A binder to this site on the DUF4258 domain-containing protein from Cyanophyceae had a mixed surface to deal with. Greasy isoleucines and leucines lay among asparagines, acidic side chains and exposed backbone, so covering the hydrocarbon also meant finding partners for polar groups that would lose their water.

The target sequence was: MSKVDFIISNHAAIEINRRNIRIEDIQQVLNSPQQIISARPGRKIYQSIVDMGGKQYLLRLIVDEENPPVLVTVYRTSKVQKYWR

The starting nanobody was: EVQLVESGGGLVKPGGSLRLSCAASGFISFGAGAAWFRQAPGKEREFVSAIYLGGSTDYADSVKGRFTISRDNAKNSLYLQMNSLRAEDTAVYYCAATQRLNSPSRYDYWGQGTLVTVSS

This is the structural model for those sequences.
């Protein structure tokens, strides 16, 4: 299976490692996002609802549409309805 | 202009220890993934150890329990602690780095290597 290859920025790598976000969840959201939202020209937010330890979170990935695309940062939030479209 | 530079190689007796370091410059970080490879004279380059995004590690069977990979993201440095060295560990050691999410074992950046010689 051919996947789009994302470049992970230094900041995103630090956040993923520091916050113990599962790599499988990152990959699932980047490869099969439930929603893609335009933040601004050239920047998208890939987001999906994920189960983490029995609780639902919205995992939001900030992506710059370079070639190849760059994962700028990641965060999760329990405030799903605030950001869900 | 991206550069990985290994250091810490040298001559050591069997049973000894060495600590290899790799410094990255430019936009490269080891936080997305990094590895050590080695190449003995007349042999193909072989995998030694990797550290992945998220912090998990992997080791070749021949070095498990003797070598430890680590990184310091603040110093943008990668390390290999080598203990209980054997003659068969003699090789040029290379550090490598990736910034790829979906191909974490595809290393686009390589150092020039540092020689480790294990001899009586």
């Amino acid at each position: 299976m051919s996947k789009v290859d994302f470049i992970i920025s230094n900041h995103a790598a630090i956040e993923i490692n520091r916050r113990n976000i599962r790599i499988e969840d990152i990959q699932q959201v980047l490869n099969s996002p439930q929603q893609i939202i335009s933040a601004r020209p050239g920047r998208k937010i890939y987001q999906s609802i994920v189960d983490m330890g029995g609780k639902q979170y919205l995992l939001r990935l900030i992506v710059d549409e370079e070639n190849p695309p760059v994962l700028v940062t990641v965060y999760r939030t329990s405030k799903v309805q605030k950001y869900w479209r | 202009e991206v550069q990985l530079v290994e250091s810490g190689g040298g001559l050591v007796k069997p049973g000894g220890s060495l600590r290899l370091s790799c410094a990255a410059s430019g936009f490269i970080s080891f936080g997305a993934g990094a590895a050590w490879f080695r190449q003995a004279p007349g042999k193909e380059r072989e995998f030694v150890s990797a550290i992945y995004l998220g912090g998990s590690t992997d080791y070749a069977d021949s070095v498990k329990g003797r070598f430890t990979i680590s990184r310091d993201n603040a110093k943008n440095s990668l390390y290999l602690q080598m203990n209980s060295l054997r003659a068969e560990d003699t090789a040029v050691y290379y550090c490598a780095a990736t910034q790829r999410l979906n191909s974490p074992s595809r290393y686009d950046y390589w150092g020039q290597g540092t020689l480790v010689t294990v001899s009586s």

All structures and effects on binding described here were predicted by a model, and none was measured in a laboratory. Residues are numbered sequentially along each chain, not by an antibody scheme. Each mutant was built from the current lead and compared with it, beginning with the starting nanobody.

Arg100Gly with Ser103Gly, both in CDR3, was predicted to weaken binding greatly. Arg100 had rested against target Asp5 and formed a salt bridge with it, while Ser103 only grazed the same residue. The mutant could not be placed reliably on the target, so its contacts were unknown. Losing the charge pair was a likely cause, though the glycines may also have made the loop too flexible.

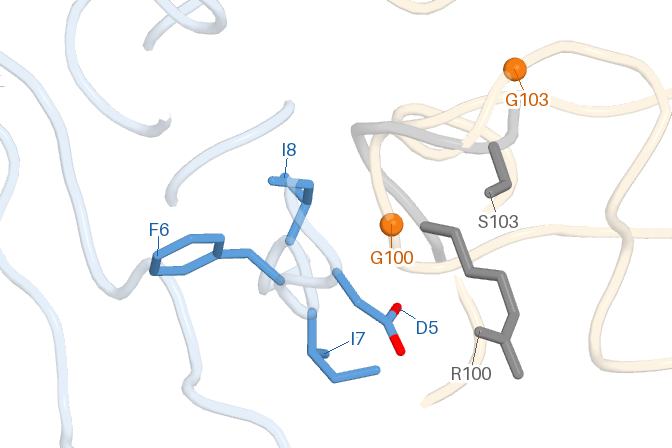
Arg100Gly and Ser103Gly near target Asp5, Phe6, Ile7 and Ile8, with old side chains in gray, new ones in orange and target residues in blue. Dashes in these pictures mark polar contacts in a single prediction; a bond that most other predictions lack is treated as absent in the text.

Leu53Val in CDR2, combined with Arg100Asn and Ser103Arg, sharply decreased predicted affinity. Leu53 had covered a hydrophobic patch formed by the target's helical residues Ala13, Ile16 and Ile23. No dependable binding mode emerged. The shorter valine may have fallen short of that patch, and neutral asparagine could not form the salt bridge. An arginine at binder position 103 did not rescue the combination.

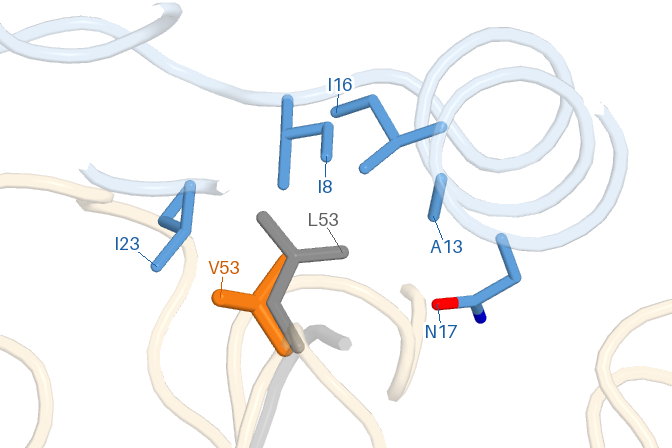
Leu53Val beside target Ile8, Ala13, Ile16, Asn17 and Ile23.

With Arg100Ala and Asn102Val, predicted affinity fell steeply. Binder Asn102 had hydrogen-bonded to the backbone of target Val4 and, through its own backbone, to target Asp5. The new arrangement was uncertain, but neither replacement had a polar side chain to offer, and either could have contributed to the loss.

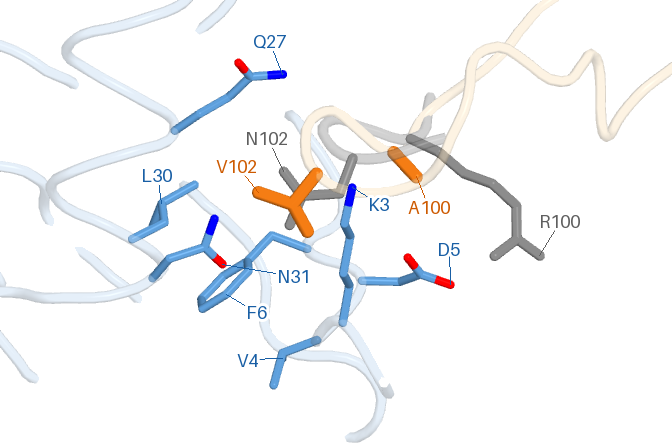
Asn102Val and Arg100Ala with target residues including Val4, Asp5, Phe6 and Asn31.

Gly31Thr in CDR1 and Leu101Tyr in CDR3 were together predicted to weaken binding severely. The backbone of Gly31 had bonded to target Asn17. Leu101 had paired its backbone with that of target Phe6 while nestling among target Ile8, Ile26, Gln27 and Leu30. Tyrosine may have been too large and polar for that space, although the mutant gave no trustworthy structure to check this against.

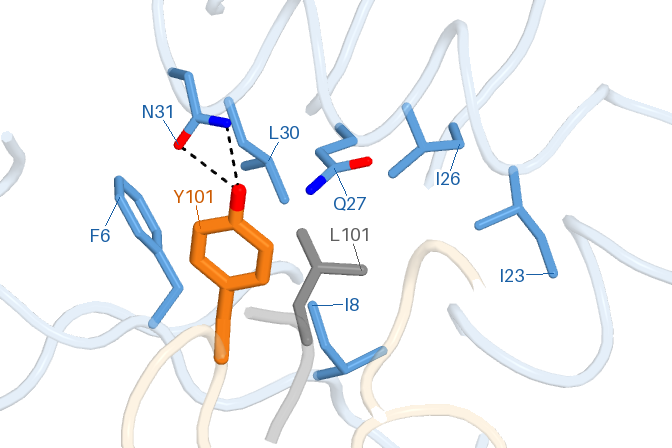
Leu101Tyr among target residues including Phe6, Ile8, Ile26, Gln27 and Leu30.

The combination of Gly55Ser, Gln99Trp and Leu101Lys brought a large decrease in predicted affinity. Gly55 in CDR2 had only brushed target Asn17, whereas Gln99 in CDR3 had lain against target Ile7 and shared a backbone hydrogen bond with target Ile8. The mutant's placement was unresolved. Putting a charge into the largely greasy surroundings of Leu101 was a plausible penalty, but it could not be separated from the other changes.

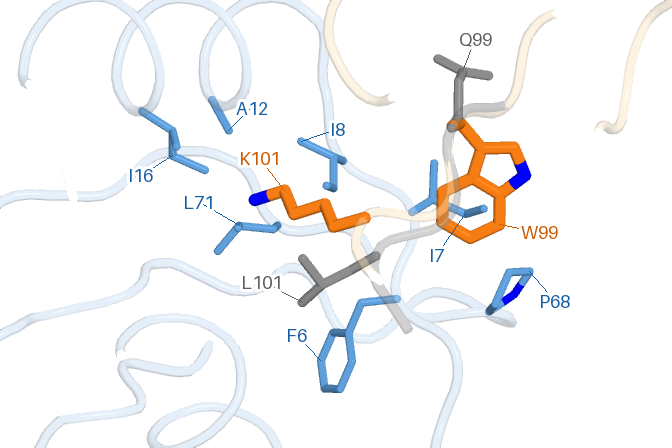
Leu101Lys and Gln99Trp, overlaid on the earlier design's pose, near target Phe6, Ile7, Ile8, Pro68 and Leu71.

Ile28Leu, Arg100Gly and Leu101Ile were predicted to weaken binding, so the starting nanobody remained the current lead. Ile28 in CDR1 had made no lasting contact. The other mutations removed the salt-bridging arginine and moved the branch point of a closely packed side chain. With no reliable geometry for the mutant, the contacts did not explain why this loss was milder than the earlier ones involving Arg100.

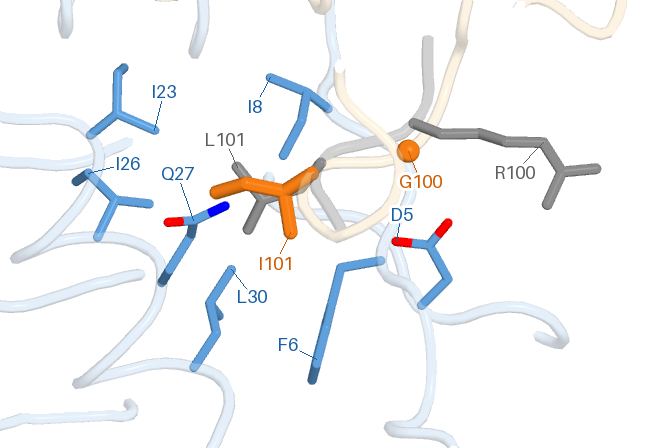
Leu101Ile and Arg100Gly alongside target Asp5, Phe6, Ile8, Ile26 and Leu30.

Gly54Gln in CDR2, paired with Gln99Lys, was predicted to strengthen binding, and this mutant became the current lead. Gly54 had offered a backbone hydrogen bond to target Asn17. Glutamine instead bonded to the backbone of target Ile21 and Ile23 and lay against target Arg22 and Ile23. Lys99 kept its predecessor's contacts, and the Leu101 backbone gained a bond to target Gln27. Meanwhile CDR1 lost its packing against target Asn10 and Ile8 and its bond to target Asn17. The reach of Gln54 looked like the main benefit, though neither mutation was tested alone.

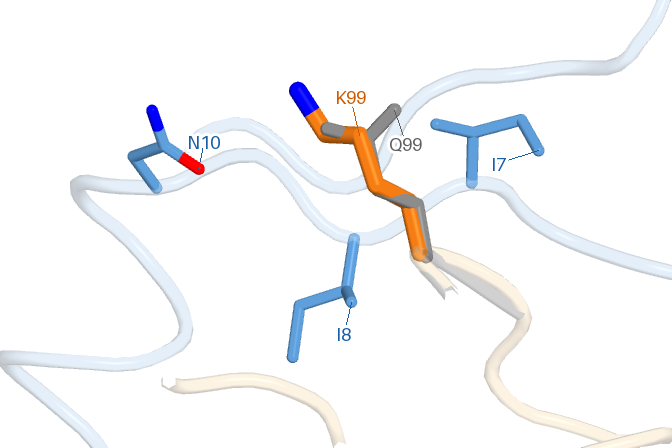
Gln99Lys next to target Ile7, Ile8 and Asn10.

Adding Ser29Arg, Leu53Phe and Lys99Val lowered predicted affinity by a wide margin. In the current lead, Ser29 in CDR1 scarcely reached target Asn10, Leu53 touched target Ile16 and made a backbone bond to target Asn17, and Lys99 ran along target Ile7 and Ile8. The mutant had no convincing docked position. Crowding of the helix by phenylalanine was one possible cause.

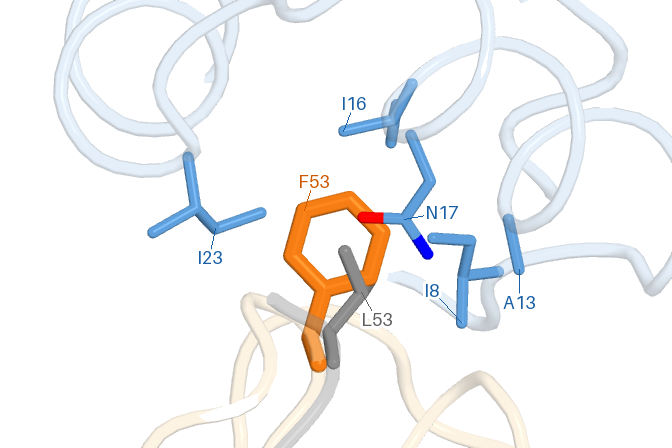
Leu53Phe, superimposed on the earlier design's pose, with target Ile8, Ala13, Ile16, Asn17 and Ile23.

Leu53Trp with Lys99Val was predicted to make binding much weaker. Whether the old contacts with target Ile16, Asn17, Ile7 and Ile8 survived could not be determined. The result fitted the idea that binder position 53 had little room for a ring, but both aromatic mutants also carried Lys99Val, which could equally have been responsible.

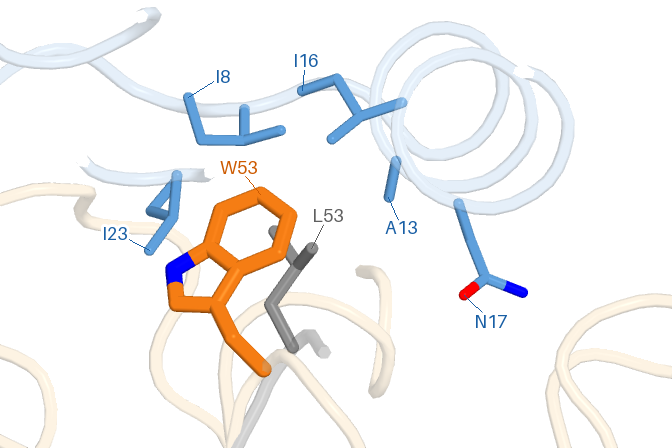
Leu53Trp near target Ile8, Ala13, Ile16, Asn17 and Ile23.

Ser29Asn and Asn102Tyr decreased predicted affinity. Asn29 now touched and hydrogen-bonded to target Asn10, and Leu53 picked up target Ile23. Tyr102 gave up the asparagine's bond to the target Val4 backbone but still bonded to target Asp5 and Asn31. It also spread across target Lys3 through Phe6 and bonded to the backbone of target Gln27. These richer contacts did not explain the loss, a reminder that a busier interface need not be a better one.

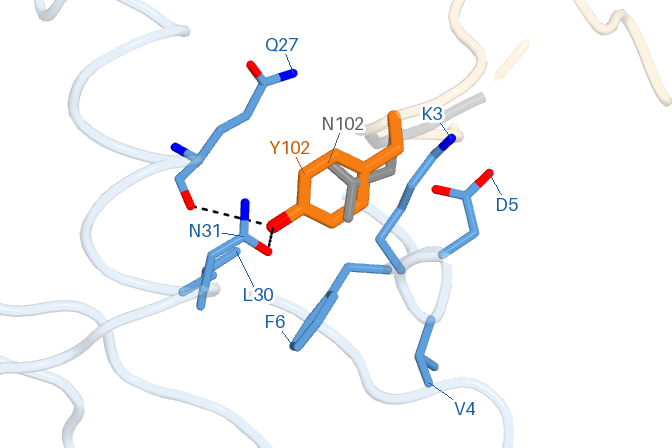
Asn102Tyr with target Lys3 through Phe6, Gln27, Leu30 and Asn31.

The mutant carrying Ala32Arg, Lys99Val and Asn102Leu was predicted to bind more weakly. Ala32 in CDR1 had hardly met target Ile8, whereas arginine bonded to its backbone and leaned on target Ile8, Asn10 and Ala13. Val99 preserved the lysine's contacts. Leu102 sat against target Phe6, Gln27 and Asn31 but lost the asparagine's hydrogen bonds to target Val4, Asp5 and Asn31, which may have outweighed the added packing.

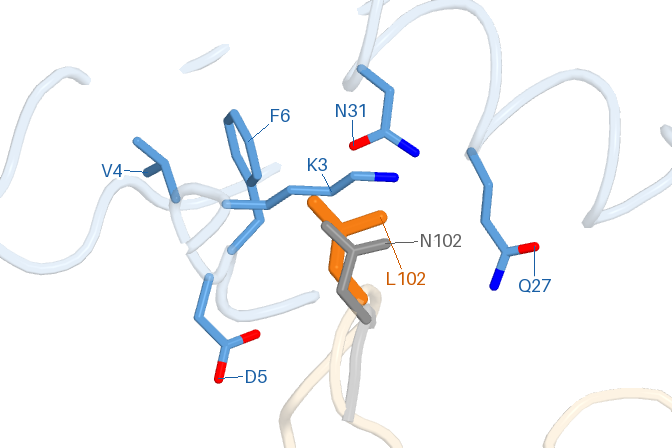
Asn102Leu beside target Lys3 through Phe6, Gln27 and Asn31.

Gly33Arg with Asn102Phe increased predicted affinity, and both mutations passed into the current lead. Binder position 33, in CDR1, had no persistent contact before or after. Phe102 lost the hydrogen bonds to target Val4 and Asn31, kept the backbone bond to target Asp5, and fitted against target Asp5, Phe6, Gln27, Leu30 and Asn31. Leu101 traded its packing against target Phe6 for a backbone bond to target Asp5.

The ring plausibly filled the space between the target's loop and helix better than leucine, without tyrosine's hydroxyl to accommodate. Each had different companion mutations, however, and an indirect effect of Arg33 remained possible.

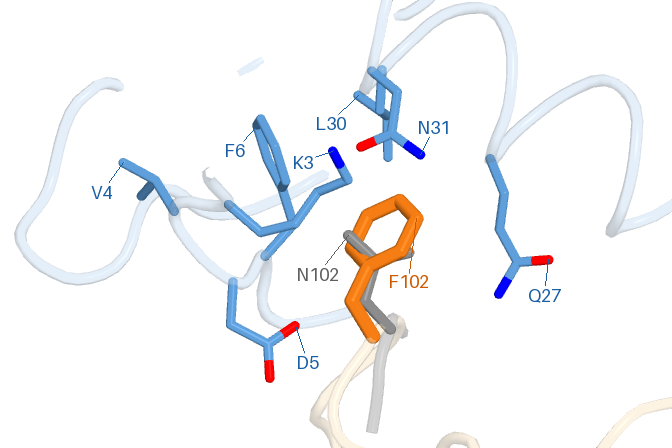
Asn102Phe among target Lys3 through Phe6, Gln27, Leu30 and Asn31.

Ser29Thr, Phe30Leu and Gly31Ala, all in CDR1, were predicted to strengthen binding and were carried forward. Binder Phe30 had not engaged the target steadily, but the leucine settled onto target Asn10, Ala13 and Ile14. Its neighbors Thr29 and Ala31 made no lasting contact, where the old residues had made only glancing ones. Lys99 gained a hydrogen bond to target Asn10, while Leu53 let go of target Ile16 and Asn17. Leucine may have suited this helix face better, or the flanking mutations may have turned the loop toward it.

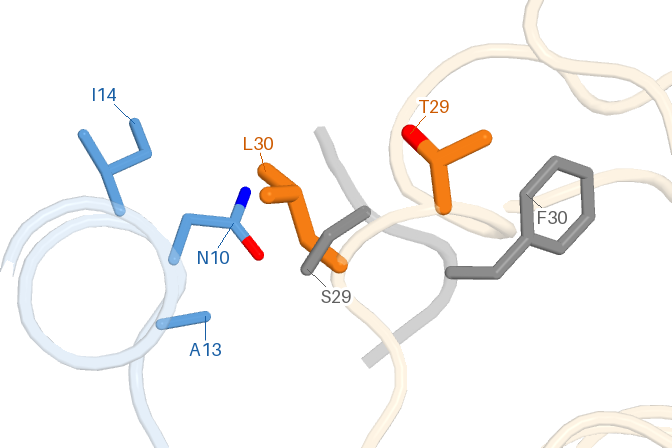
Phe30Leu and Ser29Thr near target Asn10, Ala13 and Ile14.

Leu30Phe, Lys99Ser and Arg100Gly caused a large drop in predicted affinity. The restored phenylalanine lost the leucine's hold on the helix. Ser99 kept its contacts with target Ile7 and Ile8 but not the bond to target Asn10. Gly100 merely skimmed the surface where arginine had covered target Asp5 and Ile7 and made its salt bridge. Gln54 also loosened its grip on target Arg22 and Ile23, and new packing by binder Thr29 and Leu53 apparently could not compensate.

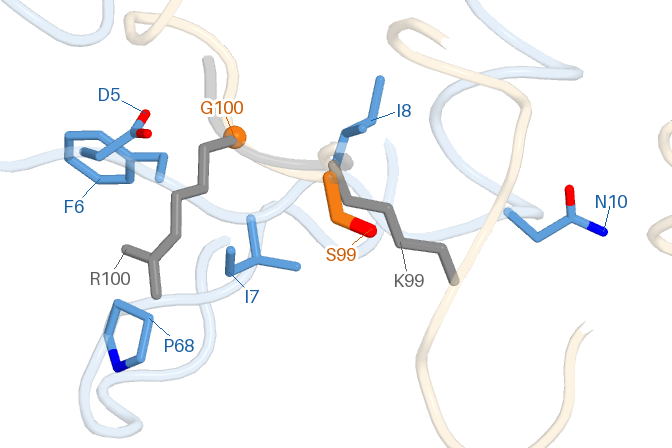
Lys99Ser and Arg100Gly with target Asp5 through Ile8, Asn10 and Pro68.

Leu30Ser, Gln54Trp and Arg100Gly were predicted to weaken binding drastically. Together they replaced the leucine on the target helix, the glutamine bonded to the backbone of target Ile21 and Ile23, and the charge partner of target Asp5. No credible complex resulted, so the tryptophan's own effect was unknown.

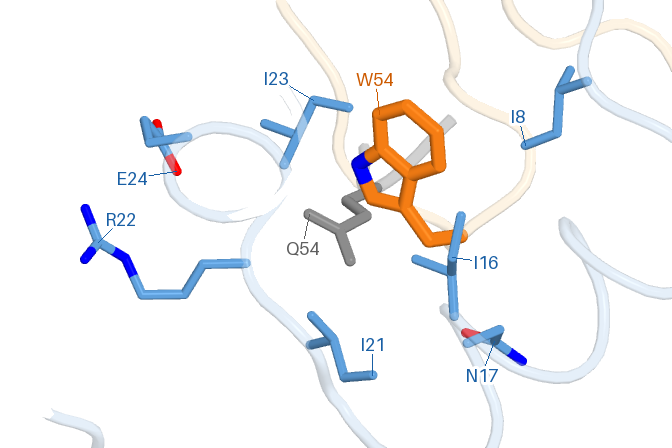
Gln54Trp beside target residues including Asn17, Ile21, Arg22, Ile23 and Glu24.

The reversions Leu30Phe, Gln54Gly and Phe102Asn greatly decreased predicted affinity. Binder Phe30 again disengaged, and Gly54 only grazed target Ile23. Asn102 recovered its bonds to target Val4 and Asn31 but lacked the ring's packing against target Phe6, Gln27 and Leu30, while Leu101 lost its backbone bond to target Asp5. Arg100 was still present, which suggested that it could not sustain the improved interface alone.

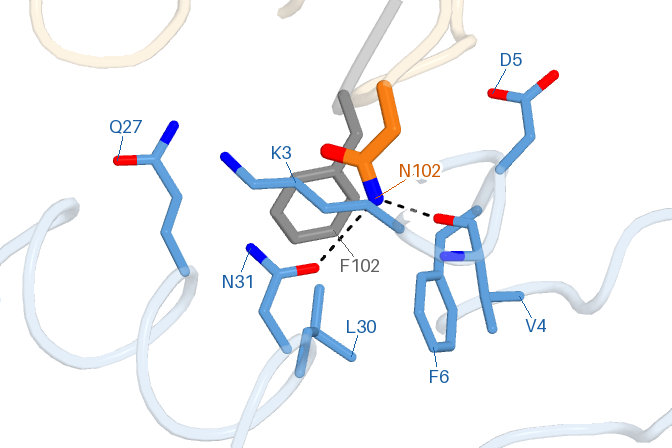
Phe102Asn near target Lys3 through Phe6, Gln27, Leu30 and Asn31.

The best design overall carried Ser29Thr, Phe30Leu, Gly31Ala, Gly33Arg, Gly54Gln, Gln99Lys and Asn102Phe. It was predicted to bind far more strongly than the starting nanobody, with moderate confidence in the modelled interface.

Its sequence was: EVQLVESGGGLVKPGGSLRLSCAASGFITLAARAAWFRQAPGKEREFVSAIYLQGSTDYADSVKGRFTISRDNAKNSLYLQMNSLRAEDTAVYYCAATKRLFSPSRYDYWGQGTLVTVSS

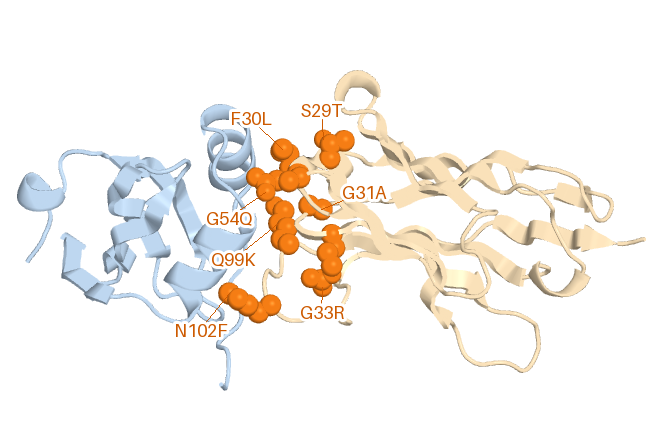
The whole final complex, with the target in pale blue, the binder in pale orange and side chains that differ from the start as orange spheres.

Taken together, the predictions favored a CDR3 running along target Asp5 through Ile8, with binder positions 99 and 101 pairing backbone to backbone. On that frame they favored lysine at 99 within reach of target Asn10, arginine at 100 against target Asp5, leucine at 101 beside target Ile8, and phenylalanine at 102 between the target's loop and helix. Ser103 added a hydrogen bond to target Asp5. In the binder's other loops, they favored leucines at 30 and 53 around target Ala13, and a glutamine at 54 that could reach the backbone of target Ile21 and Ile23.

Because mutations always came in groups, each preference remained an inference. The predictions disfavored every combination that replaced binder Arg100 or Leu101, put valine or an aromatic ring at 53, put valine at 99, or removed Gln54 once it was in place. Extra contacts alone did not guarantee higher predicted affinity, and the gains came when new packing was added with the salt bridge and backbone pairing intact.